# Side-chain swaps in a minibinder against BTBD19

The binder covers a surface of human BTB/POZ domain-containing protein 19 (BTBD19) made of an exposed strand, adjoining loops, and helices bearing both hydrophobic and acidic side chains. All structures and binding effects described here were computed, not measured.

Target sequence: MEPLGLVVHGKAEPFSAALRSLVNNPRYSDVCFVVGQERQEVFAHRCLLACRCNFFQRLLGTEPGPGVPSPVVLSTVPTEAFLAVLEFLYTNSVKLYRHSVLEVLTAAVEYGLEELRELCLQFVVKVLDVDLVCEALQVAVTFGLGQLQERCVAFIEAHSQEALRTRGFLELSAAALLPLLRSDKLCVDEAELVRAARSWARVGAAVLERPVAEVAAPVVKELRLALLAPAELSALEEQNRQEPLIPVEQIVEAWKCHALRRGDEARGAPCRRRRGTLPREHHRFLDLSFK

Starting binder, 81 residues: SNILFIRIAAYKHSPTDIIAWAWEMAREYAEEGYEIQIRIYGGSPDMLREILEALKELLEKAGLKVEVEIKDGTIYISARE

The predicted pose of the binder on its target:
């Protein structure tokens, strides 16, 4: 007969506190990271990293150093985010802050830390505001984080005009901007949205060192030009001559919609007004799809 | 072994700046025997291809053995002596 055994547990907080004391502690350390643009030294313990994280298991290998830690340079991760990752690996807990959570999330995705990733996602959703949401959307699109993407889009739909005026909006990639422009729920007049898209493309052109039209090409089809008044279309044509943004063919299709008094039936251009926007006088005779 | 790990958000920078910065960092540390690991994410496919081709050429001309991959919108470059 096997003797009966009972699993018993010590107190979790003193155990966690002891392990937390080893974070960035040279005592017993056998690896040193040089982290961020500041090249700050961060001491760590291979056994904790490797057993908790396959990324570090592969990065550090199985060979212990000869008693002198070999430096590992992590040039672009902010030190604060890296220390948060270490705290999580050592203690299975971490304090998250609004100012750093997107960098911690990025590191969690890169290092394959699924639980930390989920914890960061929950925190991001709780602290979303108009000044964070576009950067969060960019991270979500970049790493395929569908739930975060949906929450960011919904937040922007509820705060559309304010969100479009943020620096975070101007810094979105084309891939991150597309879900916003496709949304019927984006509560922005189409003339204002065209202006926002031009501002976005100008910033992207300066940053990427590409022509405005090239930066805008992936997204401009989502602009609903038939919703513009004829005077607004005329002004857009003039602006487009000076600074090309939208292919002439797309502007021509919008004029055809006005001239033929038809919506987007045969031409593929959406004429559907964005929800929550005020109808414009010219919409009455164009908008068979108005609901 | 010593490792330099570089991550760059391509949507934040021009291809020229990315190439120059990554090359400068890589050259400096490769001269000291570091293995170079570069990840560049969030760019358009054409932009990423431009960056990858330039960095691969620079690293190979510096005498490094270079392995490259593009997966899920991210460039992975590994370079060692």
């Amino acid at each position: 007969m096997e003797p009966l055994g009972l699993v018993v547990h010590g107190k979790a907080e003193p155990f966690s506190a002891a392990l937390r004391s080893l974070v960035n502690n040279p005592r017993y350390s056998d690896v040193c990271f040089v982290v961020g643009q500041e090249r700050q030294e961060v001491f760590a313990h291979r056994c904790l990293l490797a057993c908790r994280c396959n990324f570090f298991q592969r990065l550090l290998g199985t060979e212990p150093g000869p008693g002198v830690p070999s430096p590992v340079v992590l040039s672009t991760v902010p030190t604060e985010a890296f220390l948060a990752v270490l705290e999580f690996l050592y203690t299975n807990s971490v304090k998250l802050y609004r100012h750093s959570v997107l960098e911690v999330l990025t590191a969690a995705v890169e290092y394959g830390l699924e639980e930390l990733r989920e914890l960061c996602l929950q925190f991001v959703v709780k602290v979303l505001d108009v000044d964070l949401v576009c950067e969060a959307l960019q991270v979500a699109v970049t790493f395929g984080l569908g739930q975060l993407q949906e929450r960011c889009v919904a937040f922007i739909e509820a705060h559309s005009q304010e969100a479009l005026r943020t620096r975070g909006f101007l810094e979105l990639s084309a891939a991150a901007l597309l879900p916003l422009l496709r949304s019927d729920k984006l509560c922005v007049d189409e003339a204002e949205l065209v202006r926002a898209a031009r501002s976005w493309a100008r910033v992207g052109a300066a940053v990427l060192e590409r022509p405005v039209a090239e930066v805008a090409a992936p997204v401009v089809k989502e602009l609903r030009l038939a919703l513009l008044a004829p005077a607004e279309l005329s002004a857009l044509e003039e602006q487009n001559r000076q600074e090309p943004l939208i292919p002439v063919e797309q502007i021509v299709e919008a004029w055809k919609c006005h001239a033929l008094r038809r919506g987007d039936e045969a031409r593929g251009a959406p004429c559907r007004r964005r929800r929550g926007t005020l109808p414009r006088e010219h919409h009455r005779f164009l908008d068979l799809s108005f609901k | 072994s010593n490792i330099l790990f570089i991550r760059i958000a391509a949507y934040k920078h021009s291809p020229t700046d990315i190439i120059a910065w990554a090359w400068e960092m890589a050259r400096e540390y490769a001269e000291e025997g570091y293995e170079i690991q570069i990840r560049i994410y969030g760019g358009s496919p054409d932009m990423l291809r431009e960056i990858l081709e330039a960095l691969k050429e620079l690293l190979e001309k510096a005498g490094l053995k270079v392995e490259v991959e593009i997966k899920d919108g991210t460039i992975y470059i590994s370079a060692r002596e």

In the starting model, the binder's first strand paired with the target's strand through backbone hydrogen bonds to target Val73 and Ser75. Each variant was compared with the parent sequence, meaning the best design up to that point.

## 1. F5L+T16M

F5L+T16M was predicted to be neutral, and the parent sequence was kept. On the first strand, binder Leu5 retained the backbone pairing and the contact with target Leu74, but lost the larger ring's contacts with target Phe55 and Glu110. Binder position 16, in the first helix, only grazed target Glu209 with either side chain.

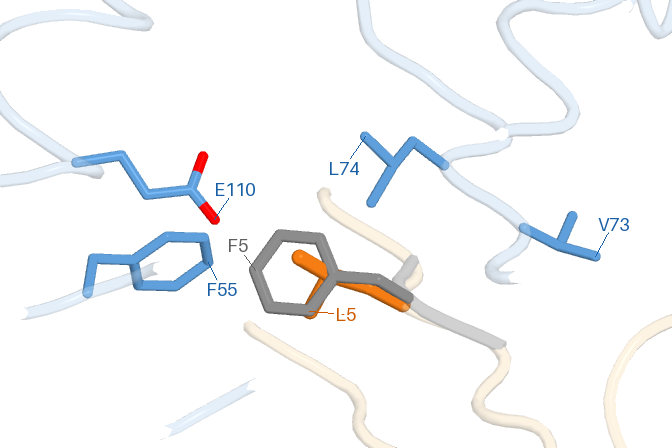
F5L, with the old side chain in gray, the new one in orange, and target Phe55, Val73, Leu74 and Glu110 in blue. In every panel, a dashed line is a polar contact in that particular model; a bond that most other predictions lack is treated as absent in the text.

## 2. I3Y+F5I

I3Y+F5I was predicted to boost binding greatly and became the parent sequence. The pose shifted, apparently sliding the first strand along by two residues. Binder Ile5 took over Ile3's contacts with target Leu59 and Val73, binder Arg7 paired with the backbone of target Val73 and Ser75, and the new Tyr3 merely brushed target Ser70. The rearranged pairing may explain the gain, but neither swap can be credited alone.

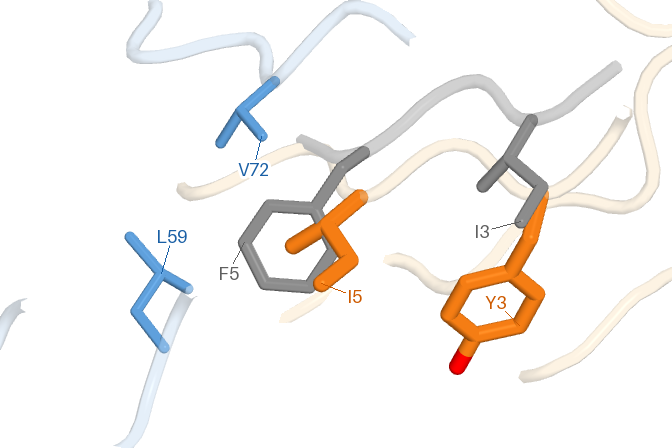
I3Y+F5I near target Leu59 and Val72, with the old binder laid onto the new pose.

## 3. S1Y

S1Y was predicted to diminish binding and was dropped. Neither serine nor tyrosine at the binder's N-terminus made a lasting contact with the target. Binder Tyr3 gained packing against target Pro64, so the contacts did not explain the decline.

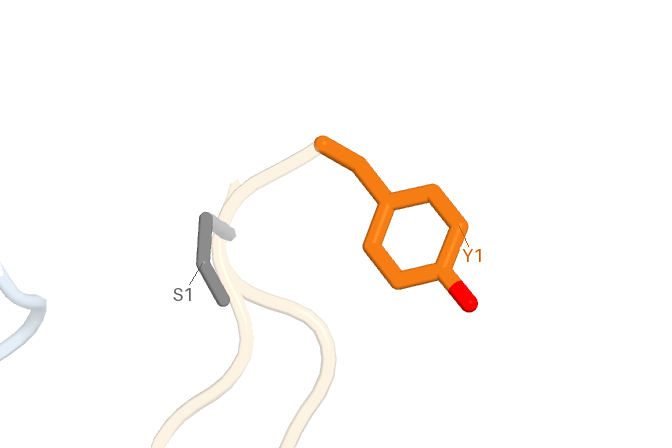
S1Y, with the old binder laid onto the new pose and no target residue near enough to draw.

## 4. A9W+Y11W

A9W+Y11W was predicted to be tolerated without benefit, leaving the parent sequence unchanged. On the first strand, binder Trp9 exchanged alanine's contacts with target Thr76 for packing against Thr106 and Phe143. In the following loop, binder Trp11 lost tyrosine's hydrogen bond to target Glu110, bonded instead to the Glu171 backbone, and lay against Gln138, Thr142 and Ser173. The pose shifted, and gains and losses may have cancelled.

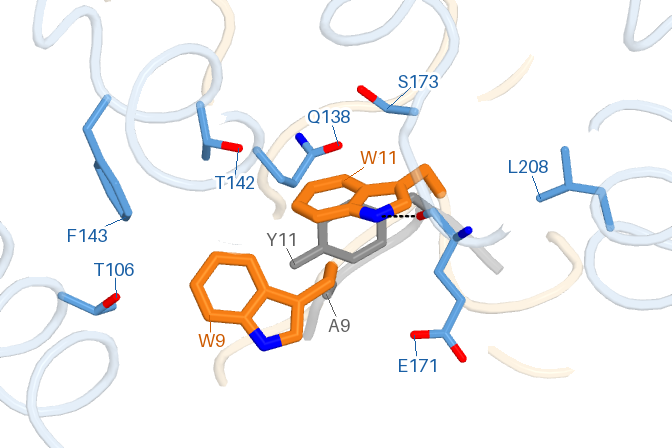
A9W+Y11W among target Thr106, Gln138, Thr142, Phe143, Glu171 and Ser173, with the old binder laid onto the new pose.

## 5. R7H+A9H

R7H+A9H was predicted to be severely damaging and was discarded. Binder Arg7 had paired with the target strand and rested against target Phe55 and Leu74, while binder Ala9 had contacted target Thr76. The variant could not be placed reliably, so its contacts were unknown. Short, rigid histidine may be a poor substitute for arginine, although either swap could have been responsible.

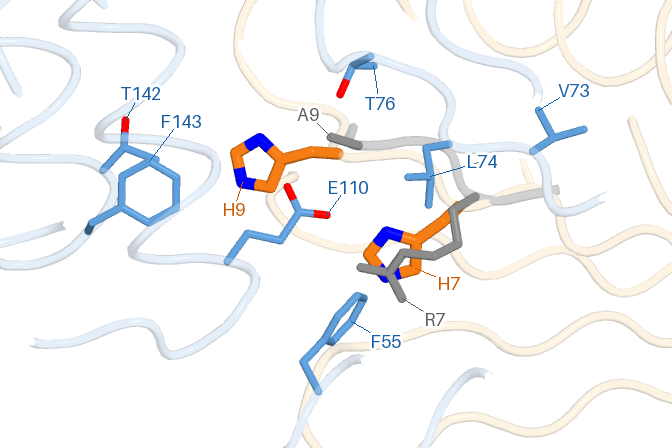
R7H+A9H with target Phe55, Val73, Leu74, Thr76, Glu110, Thr142 and Phe143.

## 6. S1V+A9M

With S1V+A9M the modelled interface improved slightly, and both swaps were carried forward. Binder Val1, like serine, made no stable contact. Binder Met9 gave up alanine's contacts with target Thr76 and reached Phe143, a plausible partner for a flexible hydrophobic chain. The strand also appeared to return to its starting register, with binder Tyr3 on target Leu59 and binder Asn2 hydrogen-bonded to target Ser70. The contribution of each swap remained unresolved.

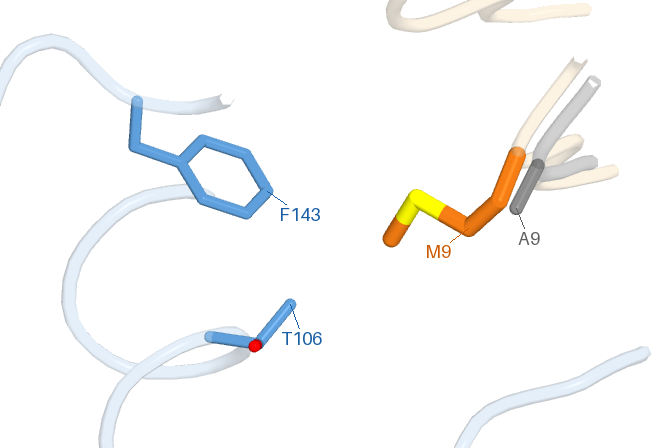
A9M beside target Thr106 and Phe143, with the old binder laid onto the new pose.

## 7. N2T

N2T was predicted to be neutral and was not retained. At the start of the first strand, binder Asn2 had hydrogen-bonded to target Ser70 and packed against it. Threonine kept the packing and bonded to the backbone of target Ser70 and Pro71, apparently an even trade.

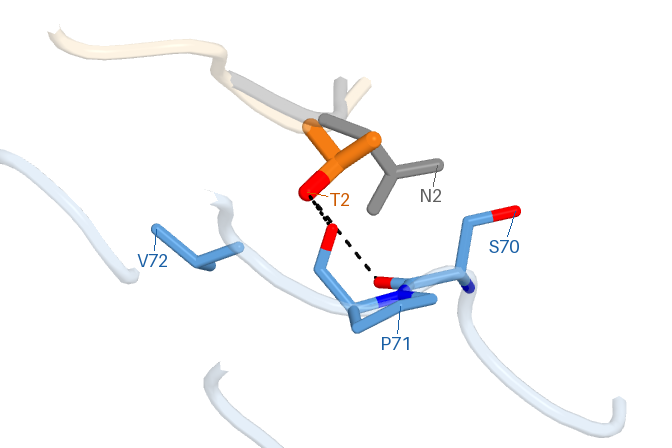
N2T beside target Ser70, Pro71 and Val72.

## 8. L4I

L4I was predicted to be strongly deleterious, so leucine stayed. Binder Leu4 had rested against target Val73 in the paired strands, whereas the isoleucine variant gave no trustworthy pose. Isoleucine branches closer to the backbone and may have fitted poorly here, despite its similar size and hydrophobicity.

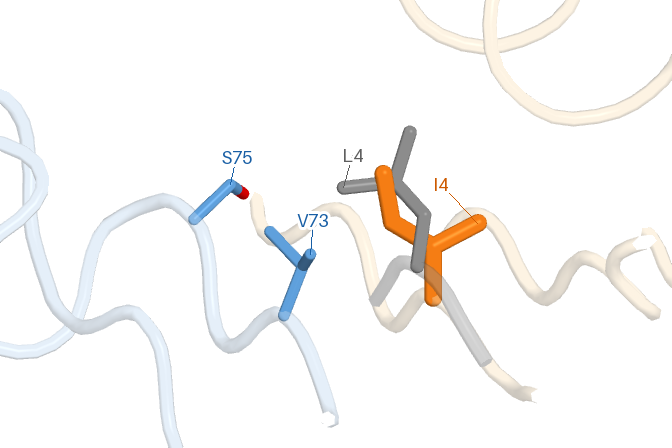
L4I with target Val73 and Ser75.

## 9. N2Y

N2Y left predicted binding about the same, and the parent sequence stood. Binder Tyr2 reproduced asparagine's hydrogen bond and packing with target Ser70. New contacts from binder Val1 and Tyr3 to target Thr62 may have offset losses elsewhere, including the salt bridge between binder Glu50 and target Arg210.

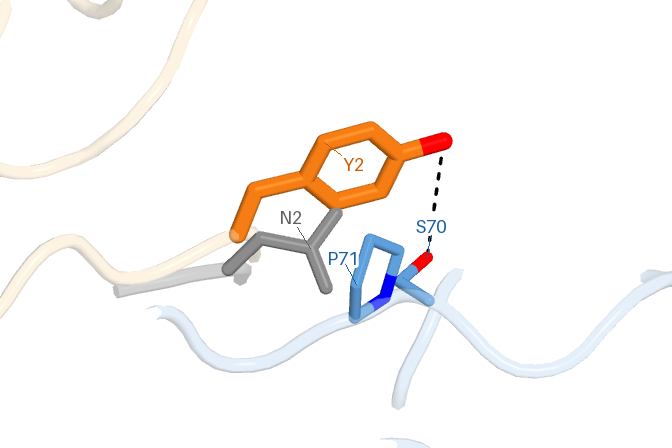
N2Y beside target Ser70 and Pro71.

## 10. N2V

N2V was predicted to be slightly advantageous and entered the parent sequence. Binder Val2 still touched target Ser70 but lacked asparagine's hydrogen bond, suggesting that this bond was dispensable. Valine's strong preference for strand conformations may have helped, although threonine, which also suits strands, had brought no gain.

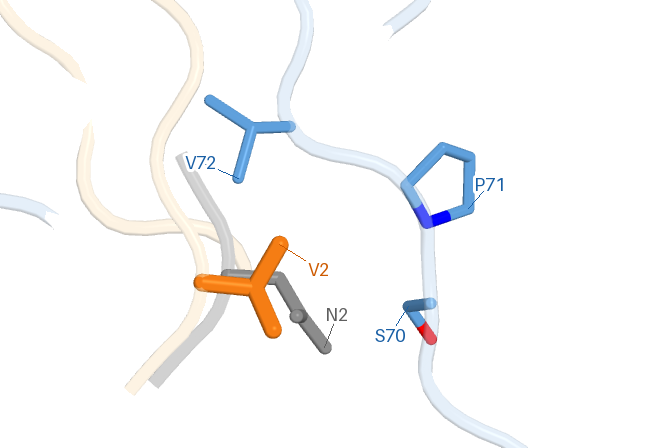
N2V beside target Ser70, Pro71 and Val72.

## 11. Q37M

Q37M was predicted to be slightly beneficial and was also carried forward. On the binder's second strand, Gln37 had made no persistent target contact, while methionine lightly touched target Leu59. A nonpolar neighbour may suit that leucine better, though so faint a contact is weak evidence.

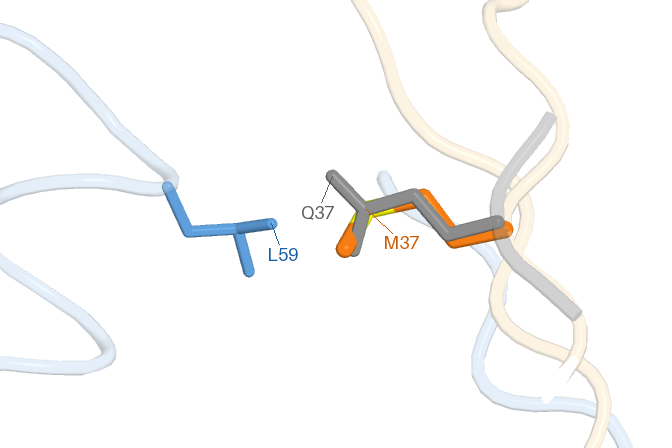
Q37M near target Leu59.

## 12. R7Y

With R7Y the modelled interface deteriorated sharply, and arginine was kept. In the parent sequence, binder Arg7 formed salt bridges with target Glu103 and Glu110. Tyrosine preserved the backbone hydrogen bond to target Thr76 and packed against Thr76, Val77, Thr106 and Glu110, but carried no charge. Extra packing probably could not replace charge pairing at this acidic patch.

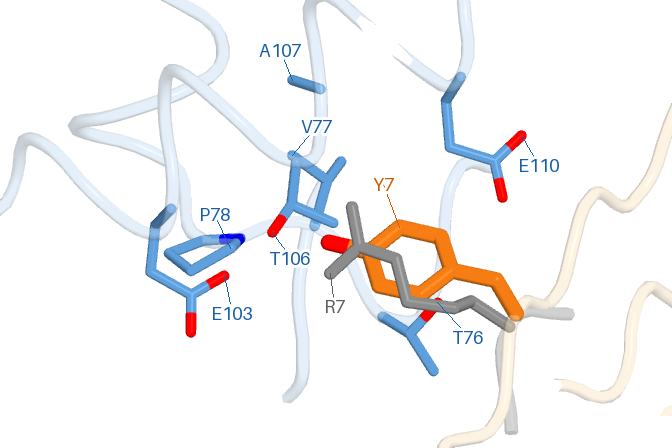
R7Y among target Thr76, Val77, Glu103, Thr106 and Glu110.

## 13. I6H+Y41W

I6H+Y41W was predicted to diminish binding greatly and was rejected. On the first strand, binder Ile6 had only skimmed target Ser75, whereas histidine hydrogen-bonded to it and touched Thr76. On the second strand, binder Trp41 stayed against target Thr142 and Phe143 but lost tyrosine's hydrogen bond and packing with Glu110. Binder Ser14 also lost its hydrogen bond to target Glu209, and binder Pro15 its contact with target Arg210. These losses may have outweighed the gains, but the swaps were not tested separately.

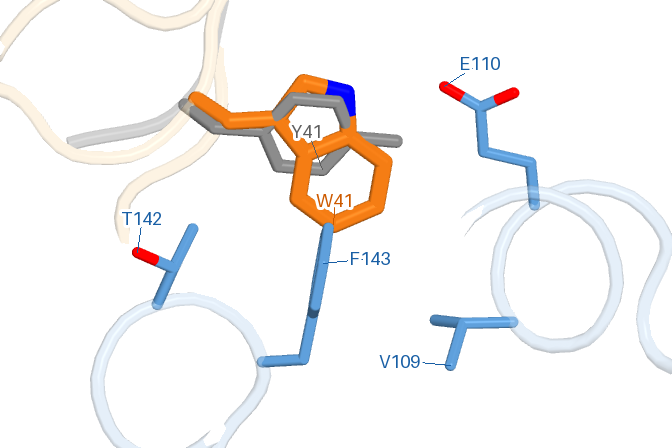
Y41W with target Val109, Glu110, Thr142 and Phe143.

## 14. P15Q

P15Q was predicted to be damaging, and proline remained. At the start of the binder's first helix, Pro15 had lain against target Arg210, while glutamine scarcely reached target Leu208. Binder Ser14 lost its hydrogen bond to target Glu209, and binder Tyr41 and Met47 lost packing against target Thr142 and Leu208, respectively. Proline's rigidity may have held this region in place.

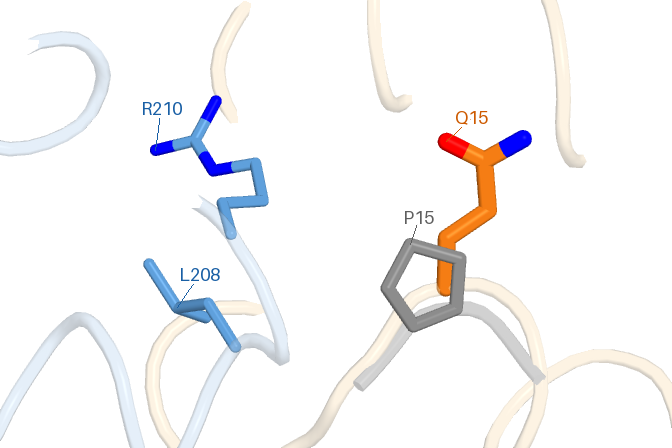
P15Q near target Leu208 and Arg210.

## The resulting design and the target's preferences

The best design carried S1V+N2V+I3Y+F5I+A9M+Q37M. It was predicted to bind far better than the start, and its interface was modelled with confidence.

Final sequence: VVYLIIRIMAYKHSPTDIIAWAWEMAREYAEEGYEIMIRIYGGSPDMLREILEALKELLEKAGLKVEVEIKDGTIYISARE

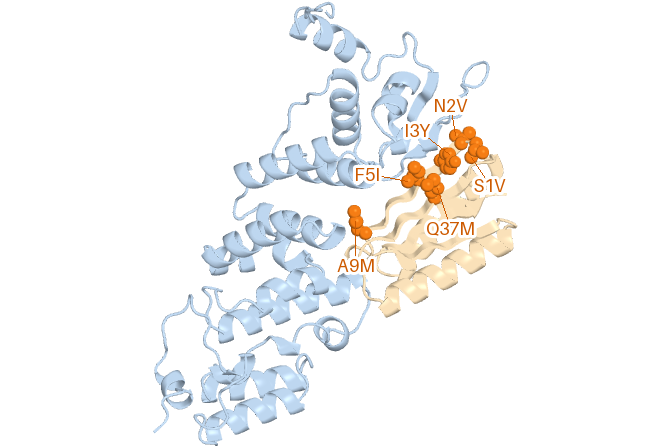
The final complex, with the target in pale blue, the binder in pale orange, and side chains that differ from the start as orange spheres.

The predictions favored a binder strand paired with the backbone of target Val73 and Ser75 and lined with largely hydrophobic side chains. Binder Tyr3 and Ile5, introduced together, covered target Leu59, while binder Leu4 lay on target Val73. Valine at binder position 2 and methionine at 37 added small gains, as did Met9, against target Phe143, when combined with binder Val1.

At the acidic patch, the models favored a long positive side chain at binder position 7, facing target Glu103 and Glu110, and retained binder Tyr41 as a hydrogen-bond donor to the latter. Beside target residues 207 to 210, they favored a rigid binder Pro15, accompanied by contacts from binder Ser14, Met47 and Glu50.

The binder changes to avoid, on these predictions, were removing the charge at position 7, isoleucine at 4, glutamine at 15, tyrosine at 1, and the pairs R7H+A9H and I6H+Y41W.